# Shaping a minibinder against a Pedobacter DUF1320 protein

The binder covers a largely helical face of a DUF1320 domain-containing protein from Pedobacter sp., where nonpolar side chains mix with charged and polar ones. It is a 63-residue minibinder with an N-terminal loop and two helices.

Target: MFITKDDYLPQIKQNNLESMIQANPAILTSAEAMALDTLKSYLFDRYDTAKIFAATGTERNMHLVQCGVNLVLHLIYQRLPNHRIAPHVEAAYNETINFLERVADGKNGLDLPRRTNPKTGESQQTFRWGSEKKRSLI

Starting binder: QLSFFSPSVAKQVAYVVDDMQEYIEEKEEEAEEEGGEGEEELALAEELFQIFMLLLARAMEAQ

The predicted pose of the binder on its target:
């Protein structure tokens, strides 16, 4: 209701509209797959990524959906050799990466399914190779 | 496919479409002034514009 296809059509050249109908989805599909893999890589240690990314509709974490979109838009822009990335796309990408790094480091917690120990069902946080040494100082 | 689009995503993609349209118009003008140089960059920009338009259409349908 807020923005309809008709609201955009007057701003689009006729040949661009015809090109949209013929768009090759492979570029988009690849960017979406790469964005999802990136999200999973940051979340894997602390969260049940299989459960998180199986969610649909309103069950999805909308912050992660927004992160995924930010990554996709940036990945598509990167295909241009000399194009300056739109400032808001670059800023959103940097903010997304910074947020995901803080989540991976445990500095930000998300209200999302955590990894569990298969034997006990209890919440589990898996240390990566480099982080295991940090706990041995106690 | 981005099956998880929301109305706020549609607005973000619309901004990206506008930015890309401006970039293409700049490159079309440059190509005309320079005798057709940059046609490969222009063709790529138009392909990516089509991808952003596809994203926009999907985001609007999810509303």
């Amino acid at each position: 209701m807020f923005i309809t296809k008709d609201d955009y059509l007057p701003q689009i050249k006729q040949n661009n509209l015809e090109s949209m109908i013929q768009a090759n989805p492979a570029i988009l599909t690849s960017a979406e797959a790469m964005a999802l893999d990136t999200l999973k890589s940051y979340l894997f240690d602390r969260y049940d990524t299989a459960k998180i990314f199986a969610a649909t509709g309103t069950e999805r974490n909308m912050h992660l959906v927004q992160c995924g979109v930010n990554l996709v838009l940036h990945l598509i822009y990167q295909r241009l050799p000399n194009h300056r990335i739109a400032p808001h796309v670059e800023a959103a990408y940097n903010e997304t990466i910074n947020f995901l790094e803080r989540v991976a480091d445990g500095k930000n917690g998300l209200d999302l399914p955590r990894r569990t120990n298969p034997k006990t069902g209890e919440s589990q946080q898996t240390f990566r190779w480099g982080s295991e040494k940090k706990r041995s100082l106690i | 496919q981005l099956s998880f689009f929301s109305p706020s995503v549609a607005k973000q993609v619309a901004y990206v479409v506008d930015d890309m349209q401006e970039y293409i118009e700049e490159k079309e003008e440059e190509a005309e002034e320079e005798g057709g140089e940059g046609e490969e960059e222009l063709a790529l920009a138009e392909e990516l514009f089509q991808i952003f338009m596809l994203l926009l259409a999907r985001a609007m349908e999810a509303q």

Every structure and binding outcome here comes from computation, and none from measurement. Mutations are always in the binder, and each mutant is compared with the baseline, the best design so far.

## The N-terminal loop and the central contacts

Q: True or false: F5Y/E46R strengthens binding to the target.

A: True, predicted binding improves, and this becomes the baseline. Loop residue F5 only grazes target R60, whereas Y5 rests against target E32 and hydrogen-bonds to it. Position 46, in helix 2, makes no lasting contact either way. The new hydroxyl is a plausible cause, though neither mutation is tested alone.

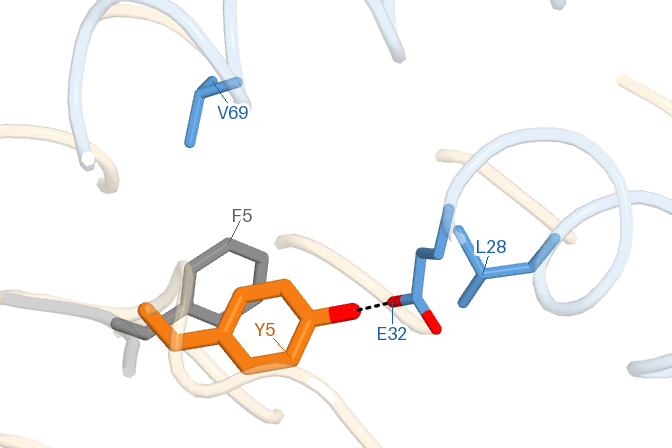
F5Y near target L28, E32 and V69, with the old side chain gray, the new one orange and target residues blue. These views use one predicted model apiece and draw its polar contacts as dashes; the text goes by what most predictions agree on, which may be fewer bonds.

Q: Compared with the baseline, does F4M/Y5K/F52Y bind better?

A: No, predicted binding declines sharply, and the mutant cannot be placed reliably. In the baseline, F4 lies against target E32, A35, G68 and V72, Y5 bonds to target E32, and F52 in helix 2 covers target L73, I76 and Y77. All these rings change together, so blame cannot be assigned.

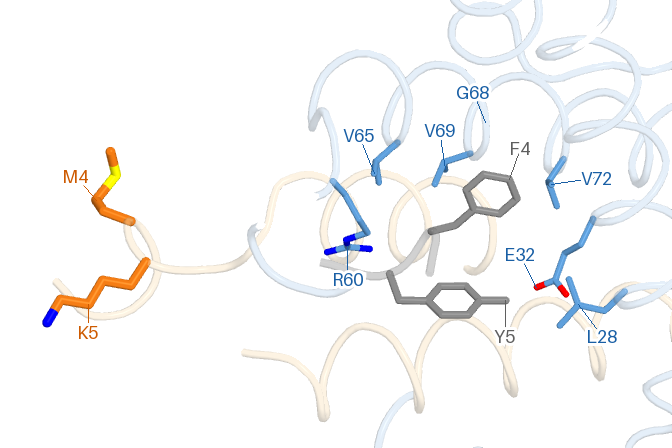
F4M/Y5K laid onto the earlier pose, with target E32, R60, V65 and V72 among the residues drawn.

Q: How does M20L affect the thermodynamic favourability of binding?

A: The predicted favourability falls steeply. M20, in helix 1, leans on target Y77, but with leucine no trustworthy pose emerges. Both residues are nonpolar, so methionine's longer, unbranched shape may be what fits.

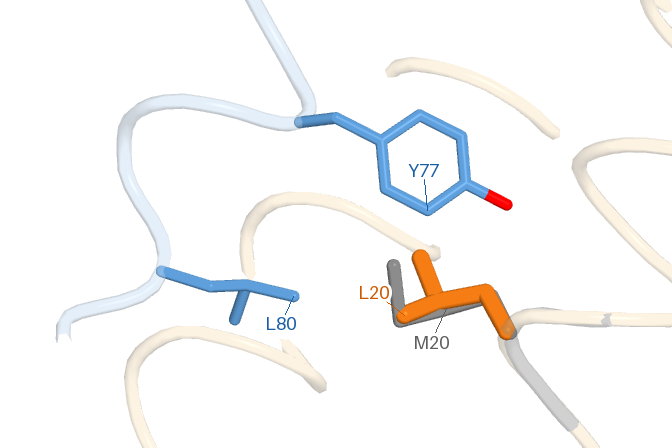
M20L laid onto the earlier pose, beside target Y77 and L80.

## Helix 2 and its neighbours

Q: What is the net effect of Q1S/Q21E/L48V on binding?

A: A large predicted gain, and all three mutations are kept. In helix 2, L48 touches target I27, I76, R79 and L80, while the shorter V48 retains I76 and L80. Binder E47 gains a salt bridge to target R79, and binder M20 reaches target L80. Position 1 stays free, and E21 only skims target I12, K13 and N16. Valine may let its neighbours settle closer, but its share is not isolated.

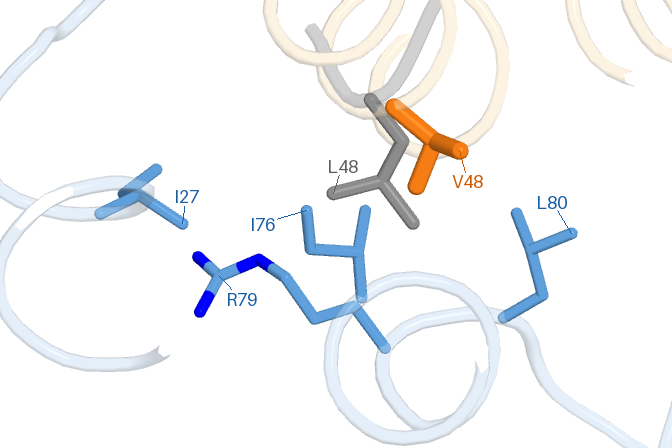
L48V among target I27, I76, R79 and L80.

Q: Does E47F make the association less stable?

A: Yes, it is predicted to be much less stable. The phenylalanine touches target I27, as the glutamate does, but cannot form the salt bridge with target R79. That charge pair probably matters more than added nonpolar surface.

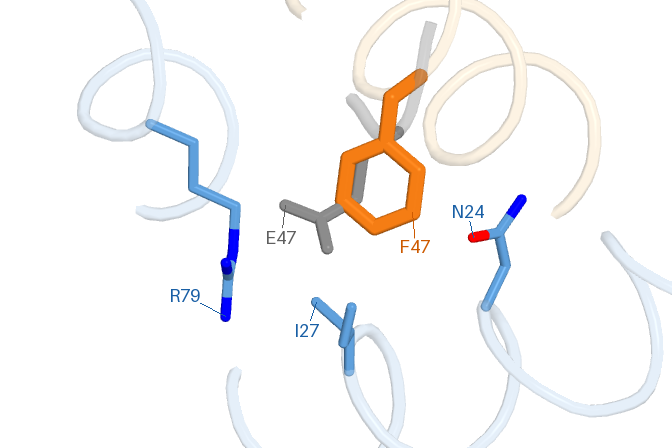
E47F beside target N24, I27 and R79.

Q: Could Y23F/L44A/L54M weaken the interaction?

A: Unlikely; it should stay similar, and the baseline stands. Position 23, in helix 1, keeps target R84 but loses L80. In helix 2, position 44 remains marginal, while M54 adds target A23 to the contacts with P25 and L28. These changes may be individually small or may cancel.

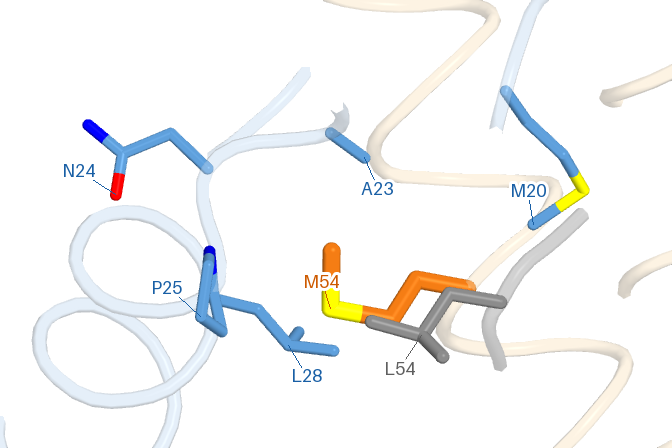
L54M near target A23, P25 and L28.

## The loop and the rim of the interface

Q: True or false: F4L strengthens binding.

A: False; predicted binding is essentially unchanged, so F4 stays. Leucine trades the ring's firm contact with target E32, A35, G68 and V72 for light touches around the same site. The contacts do not explain why this costs so little.

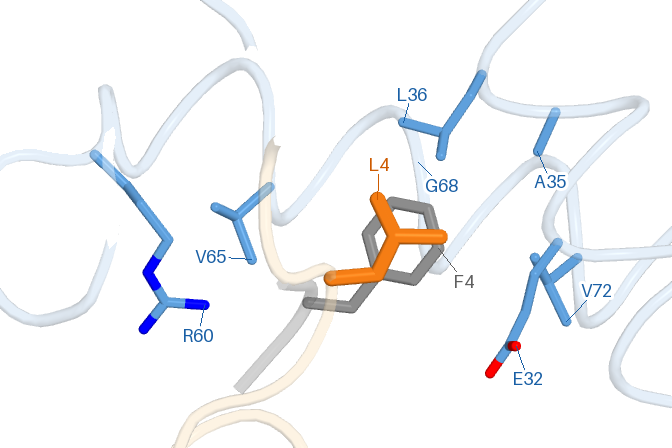
F4L near target E32, A35, G68 and V72.

Q: Does S8M/L44F improve on the baseline?

A: No, modelled binding drops greatly. M8, in helix 1, brushes target M62 where serine holds nothing, and F44 presses on target R79 and L80, which leucine only skims. Meanwhile, binder D19 loses its salt bridge to target R84, and binder M20 loses target Y77. Extra bulk at either position may displace better contacts.

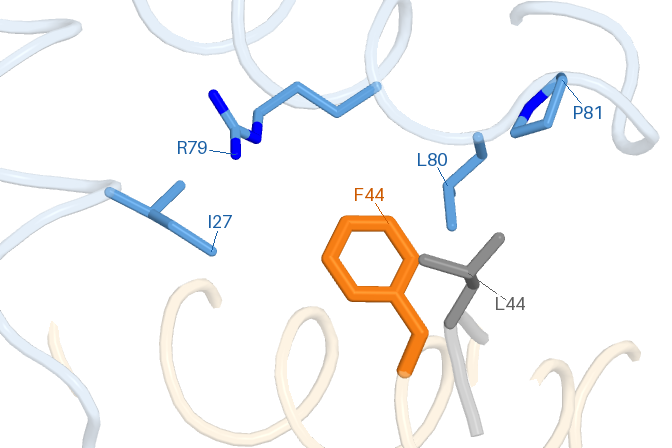
L44F beside target I27, R79, L80 and P81.

Q: What does L2Y do to the favourability of binding?

A: It goes up in the prediction, and Y2 joins the baseline. Leucine in this loop position reaches only target L36, while tyrosine also spans target F53, R60 and V65. The broad ring seems to cover this patch better, outweighing lost contacts between helix 2 and target I12 and N16.

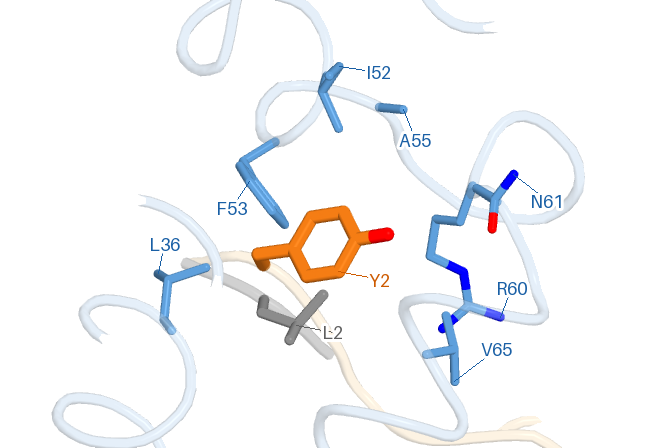
L2Y with target L36, F53, R60 and V65.

Q: What is the net effect of R46M?

A: None is predicted, and R46 remains. Arginine here only brushes target K13 and N16, and methionine only N16. At such a peripheral position, the charge appears to matter little.

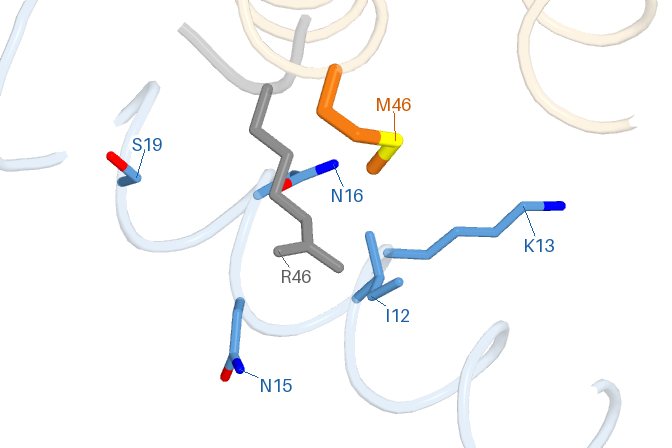
R46M near target K13, N16 and their neighbours.

## Helix 1 and the loop

Q: Does V16A make the association less stable?

A: No, it is predicted to become more stable, and A16 is carried forward. V16, in helix 1, sits against target L73 and Y77, which alanine scarcely reaches. The pose shifts, however, and binder Y5, V9 and D19 gain contact with target E32, Q66 and A86, respectively. A smaller side chain may let the whole helix seat better.

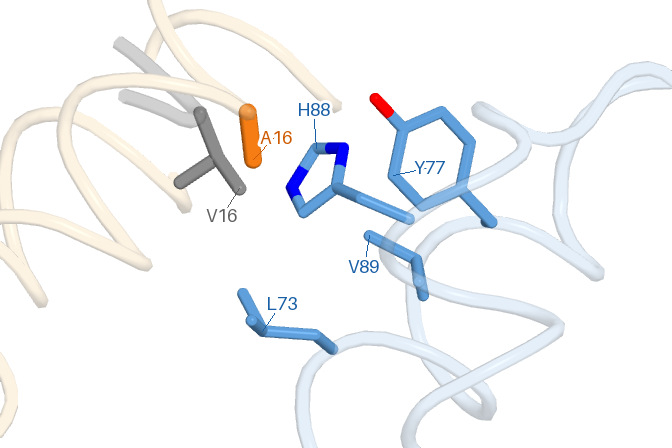
V16A facing target L73, Y77, H88 and V89.

Q: Could F4N/R58H weaken the interaction?

A: Yes, it likely weakens it greatly. F4 by now nestles among target E32, A35, L36, L39, G68 and V72, whereas N4 holds none of them. The pose moves, and binder Y2 loses target L36, F53 and R60. Position 58, in helix 2, is marginal before and after. Suspicion falls on putting a polar amide in a mostly nonpolar pocket, though R58H may contribute.

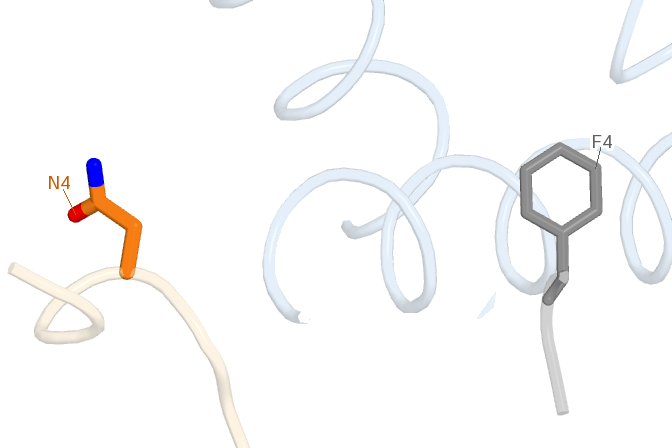
F4N, with the old binder laid onto the new pose and no target residue close enough to draw.

Q: True or false: A16M strengthens binding.

A: False; predicted binding gets much weaker. Methionine touches target L73, Y77, H88 and V89, far more than alanine manages. Yet along helix 1, V9 loses target Q66, Q12 its hydrogen bond to target N70, and Y15 target H88. With alanine ahead of both valine and methionine, bulk here probably props the helix away.

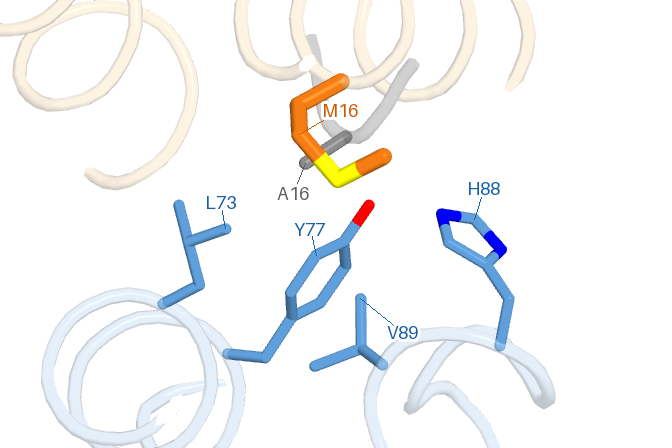
A16M facing target L73, Y77, H88 and V89.

Q: Does F4Y bind better than the baseline?

A: No, computed binding declines severely. Tyrosine fails to stay in the phenylalanine's pocket, the pose shifts, and binder Y2 again loses target L36, F53 and R60. Only a hydroxyl has been added, which suggests the pocket has no room or suitable partner for it.

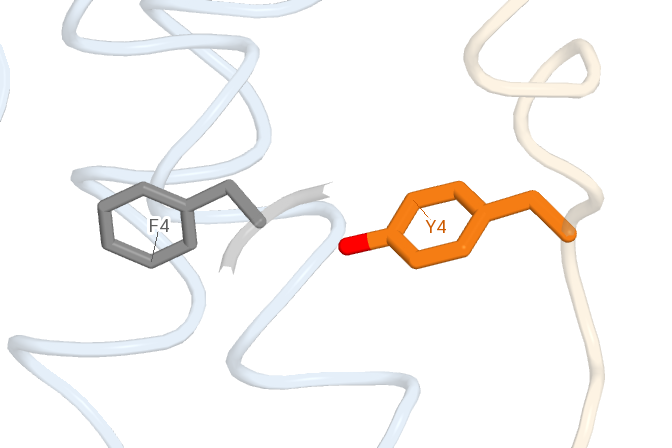
F4Y, with the old binder laid onto the new pose and no target residue near enough to show.

Q: How is the favourability of binding affected by Y2F/S8A/Y15L?

A: It is predicted to be about the same, so nothing is adopted. F2 keeps target F53, R60 and V65 but lets go of L36. In helix 1, position 8 still only skims target M62 and Q66, and L15 meets target H88 as tyrosine does. At position 2, the ring seems to count for more than the hydroxyl.

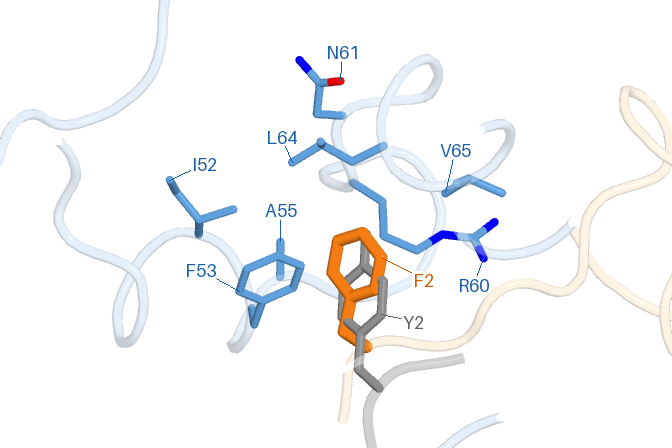
Y2F beside target F53, R60 and V65.

Q: What is the net effect of D19M?

A: A predicted loss in binding. D19, in helix 1, hydrogen-bonds to target Y77, forms a salt bridge with target R84 and touches target A86. Methionine merely grazes Y77, and the missing carboxylate probably accounts for the decline.

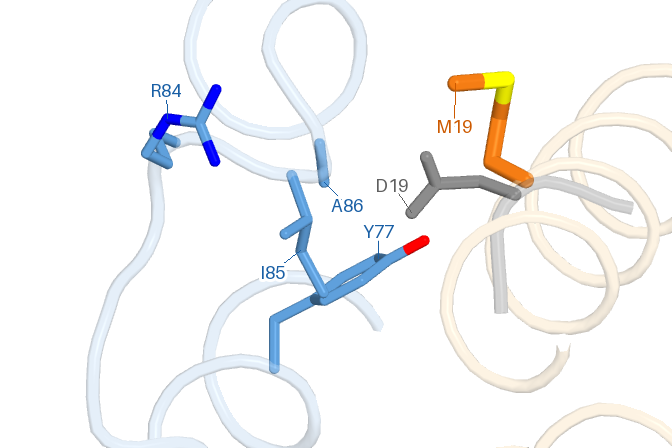
D19M near target Y77, R84, I85 and A86.

## The loop and helix 2

Q: Does S3T/E41D/E61D make the association less stable?

A: No, predicted stability is about the same, and the baseline stays. T3 preserves serine's backbone and side-chain hydrogen bonds to target R60. In helix 2, D41 still touches target P81, and position 61 stays free. Binder Y2 loses target L36 and V65, but each swap conserves its own chemistry, which may explain the tolerance.

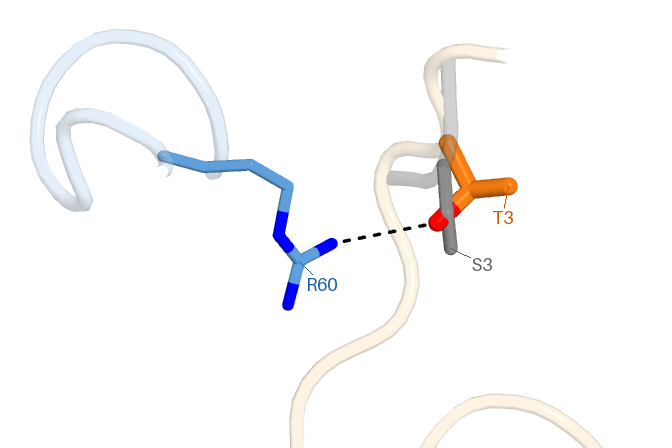
S3T beside target R60.

Q: Could F4L weaken the interaction now that the baseline carries Y2 and A16?

A: Unlikely; it should again stay similar, and F4 is retained. Leucine holds target E32, L36 and G68 while giving up A35, L39 and V72. Unlike asparagine or tyrosine, it remains in the pocket, perhaps because it is wholly nonpolar.

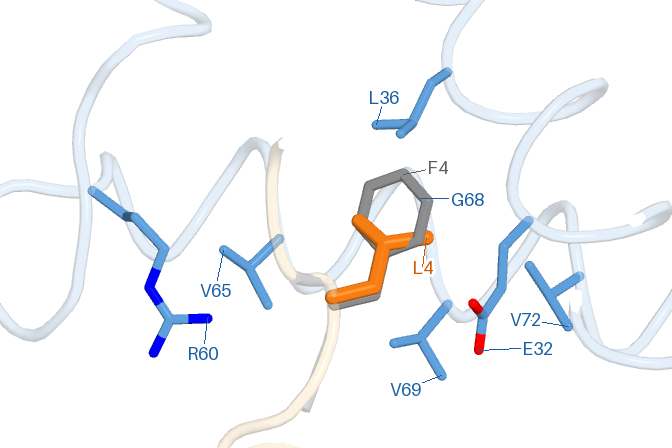
F4L near target E32, L36, G68 and V72.

Q: True or false: V48Y/L55I strengthens binding.

A: False; predicted binding gets weaker. Y48 adds target I27 and R79 to valine's contacts, while I55, also in helix 2, touches target L28 just as leucine does. Across the interface, binder Q12 loses its hydrogen bonds to target Q66 and N70 and its contact with L73. The large ring may disturb the seating, although L55I could share the blame.

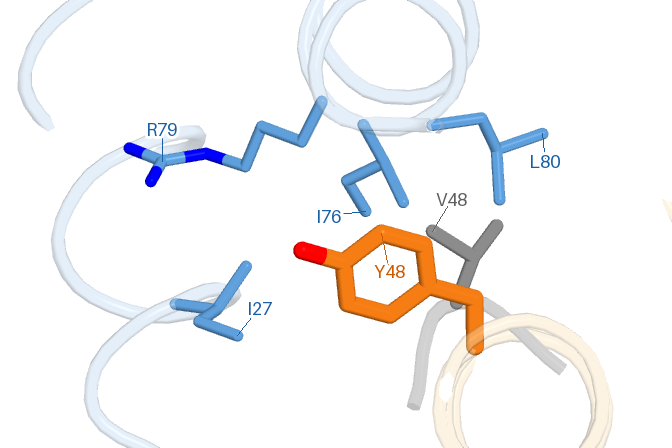
V48Y among target I27, I76, R79 and L80.

## The whole interface

The best design carries Q1S/L2Y/F5Y/V16A/Q21E/E46R/L48V. It is predicted to bind far better than the starting binder, with a confidently modelled interface.

Final binder: SYSFYSPSVAKQVAYAVDDMEEYIEEKEEEAEEEGGEGEEELALAREVFQIFMLLLARAMEAQ

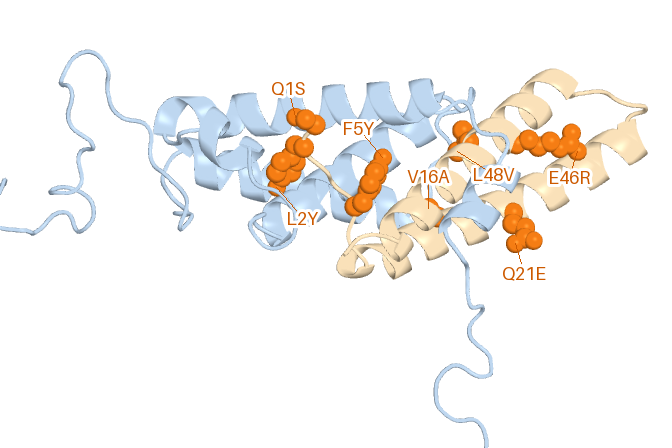
The final complex, with the target pale blue, the binder pale orange and side chains that differ from the start as orange spheres.

In the binder's loop, the predictions favor an aromatic ring at position 2, over target F53, R60 and V65, and phenylalanine or leucine at position 4, in the pocket by target L36 and G68. Serine or threonine at 3 bonds to target R60, and tyrosine at 5 to target E32.

Along the helices, they favor a small residue at 16, methionine at 20 against target Y77 and L80, and acidic residues at 19 and 47 to pair with target R84 and R79. Valine at 48 belongs to the best design, though it is never tested alone. Binder Q12 bonds to target Q66 and N70, while I51, F52, L54 and L55 cover the nonpolar stretch around target L28, L73 and I76; their individual worth remains unsettled.

The predictions argue against polar groups at position 4, leucine at 20, bulk at 16 and nonpolar replacements for the acids at 19 and 47. With less certainty, they also discourage large residues at 8, 44 and 48, where extra local contact comes with lost contacts elsewhere.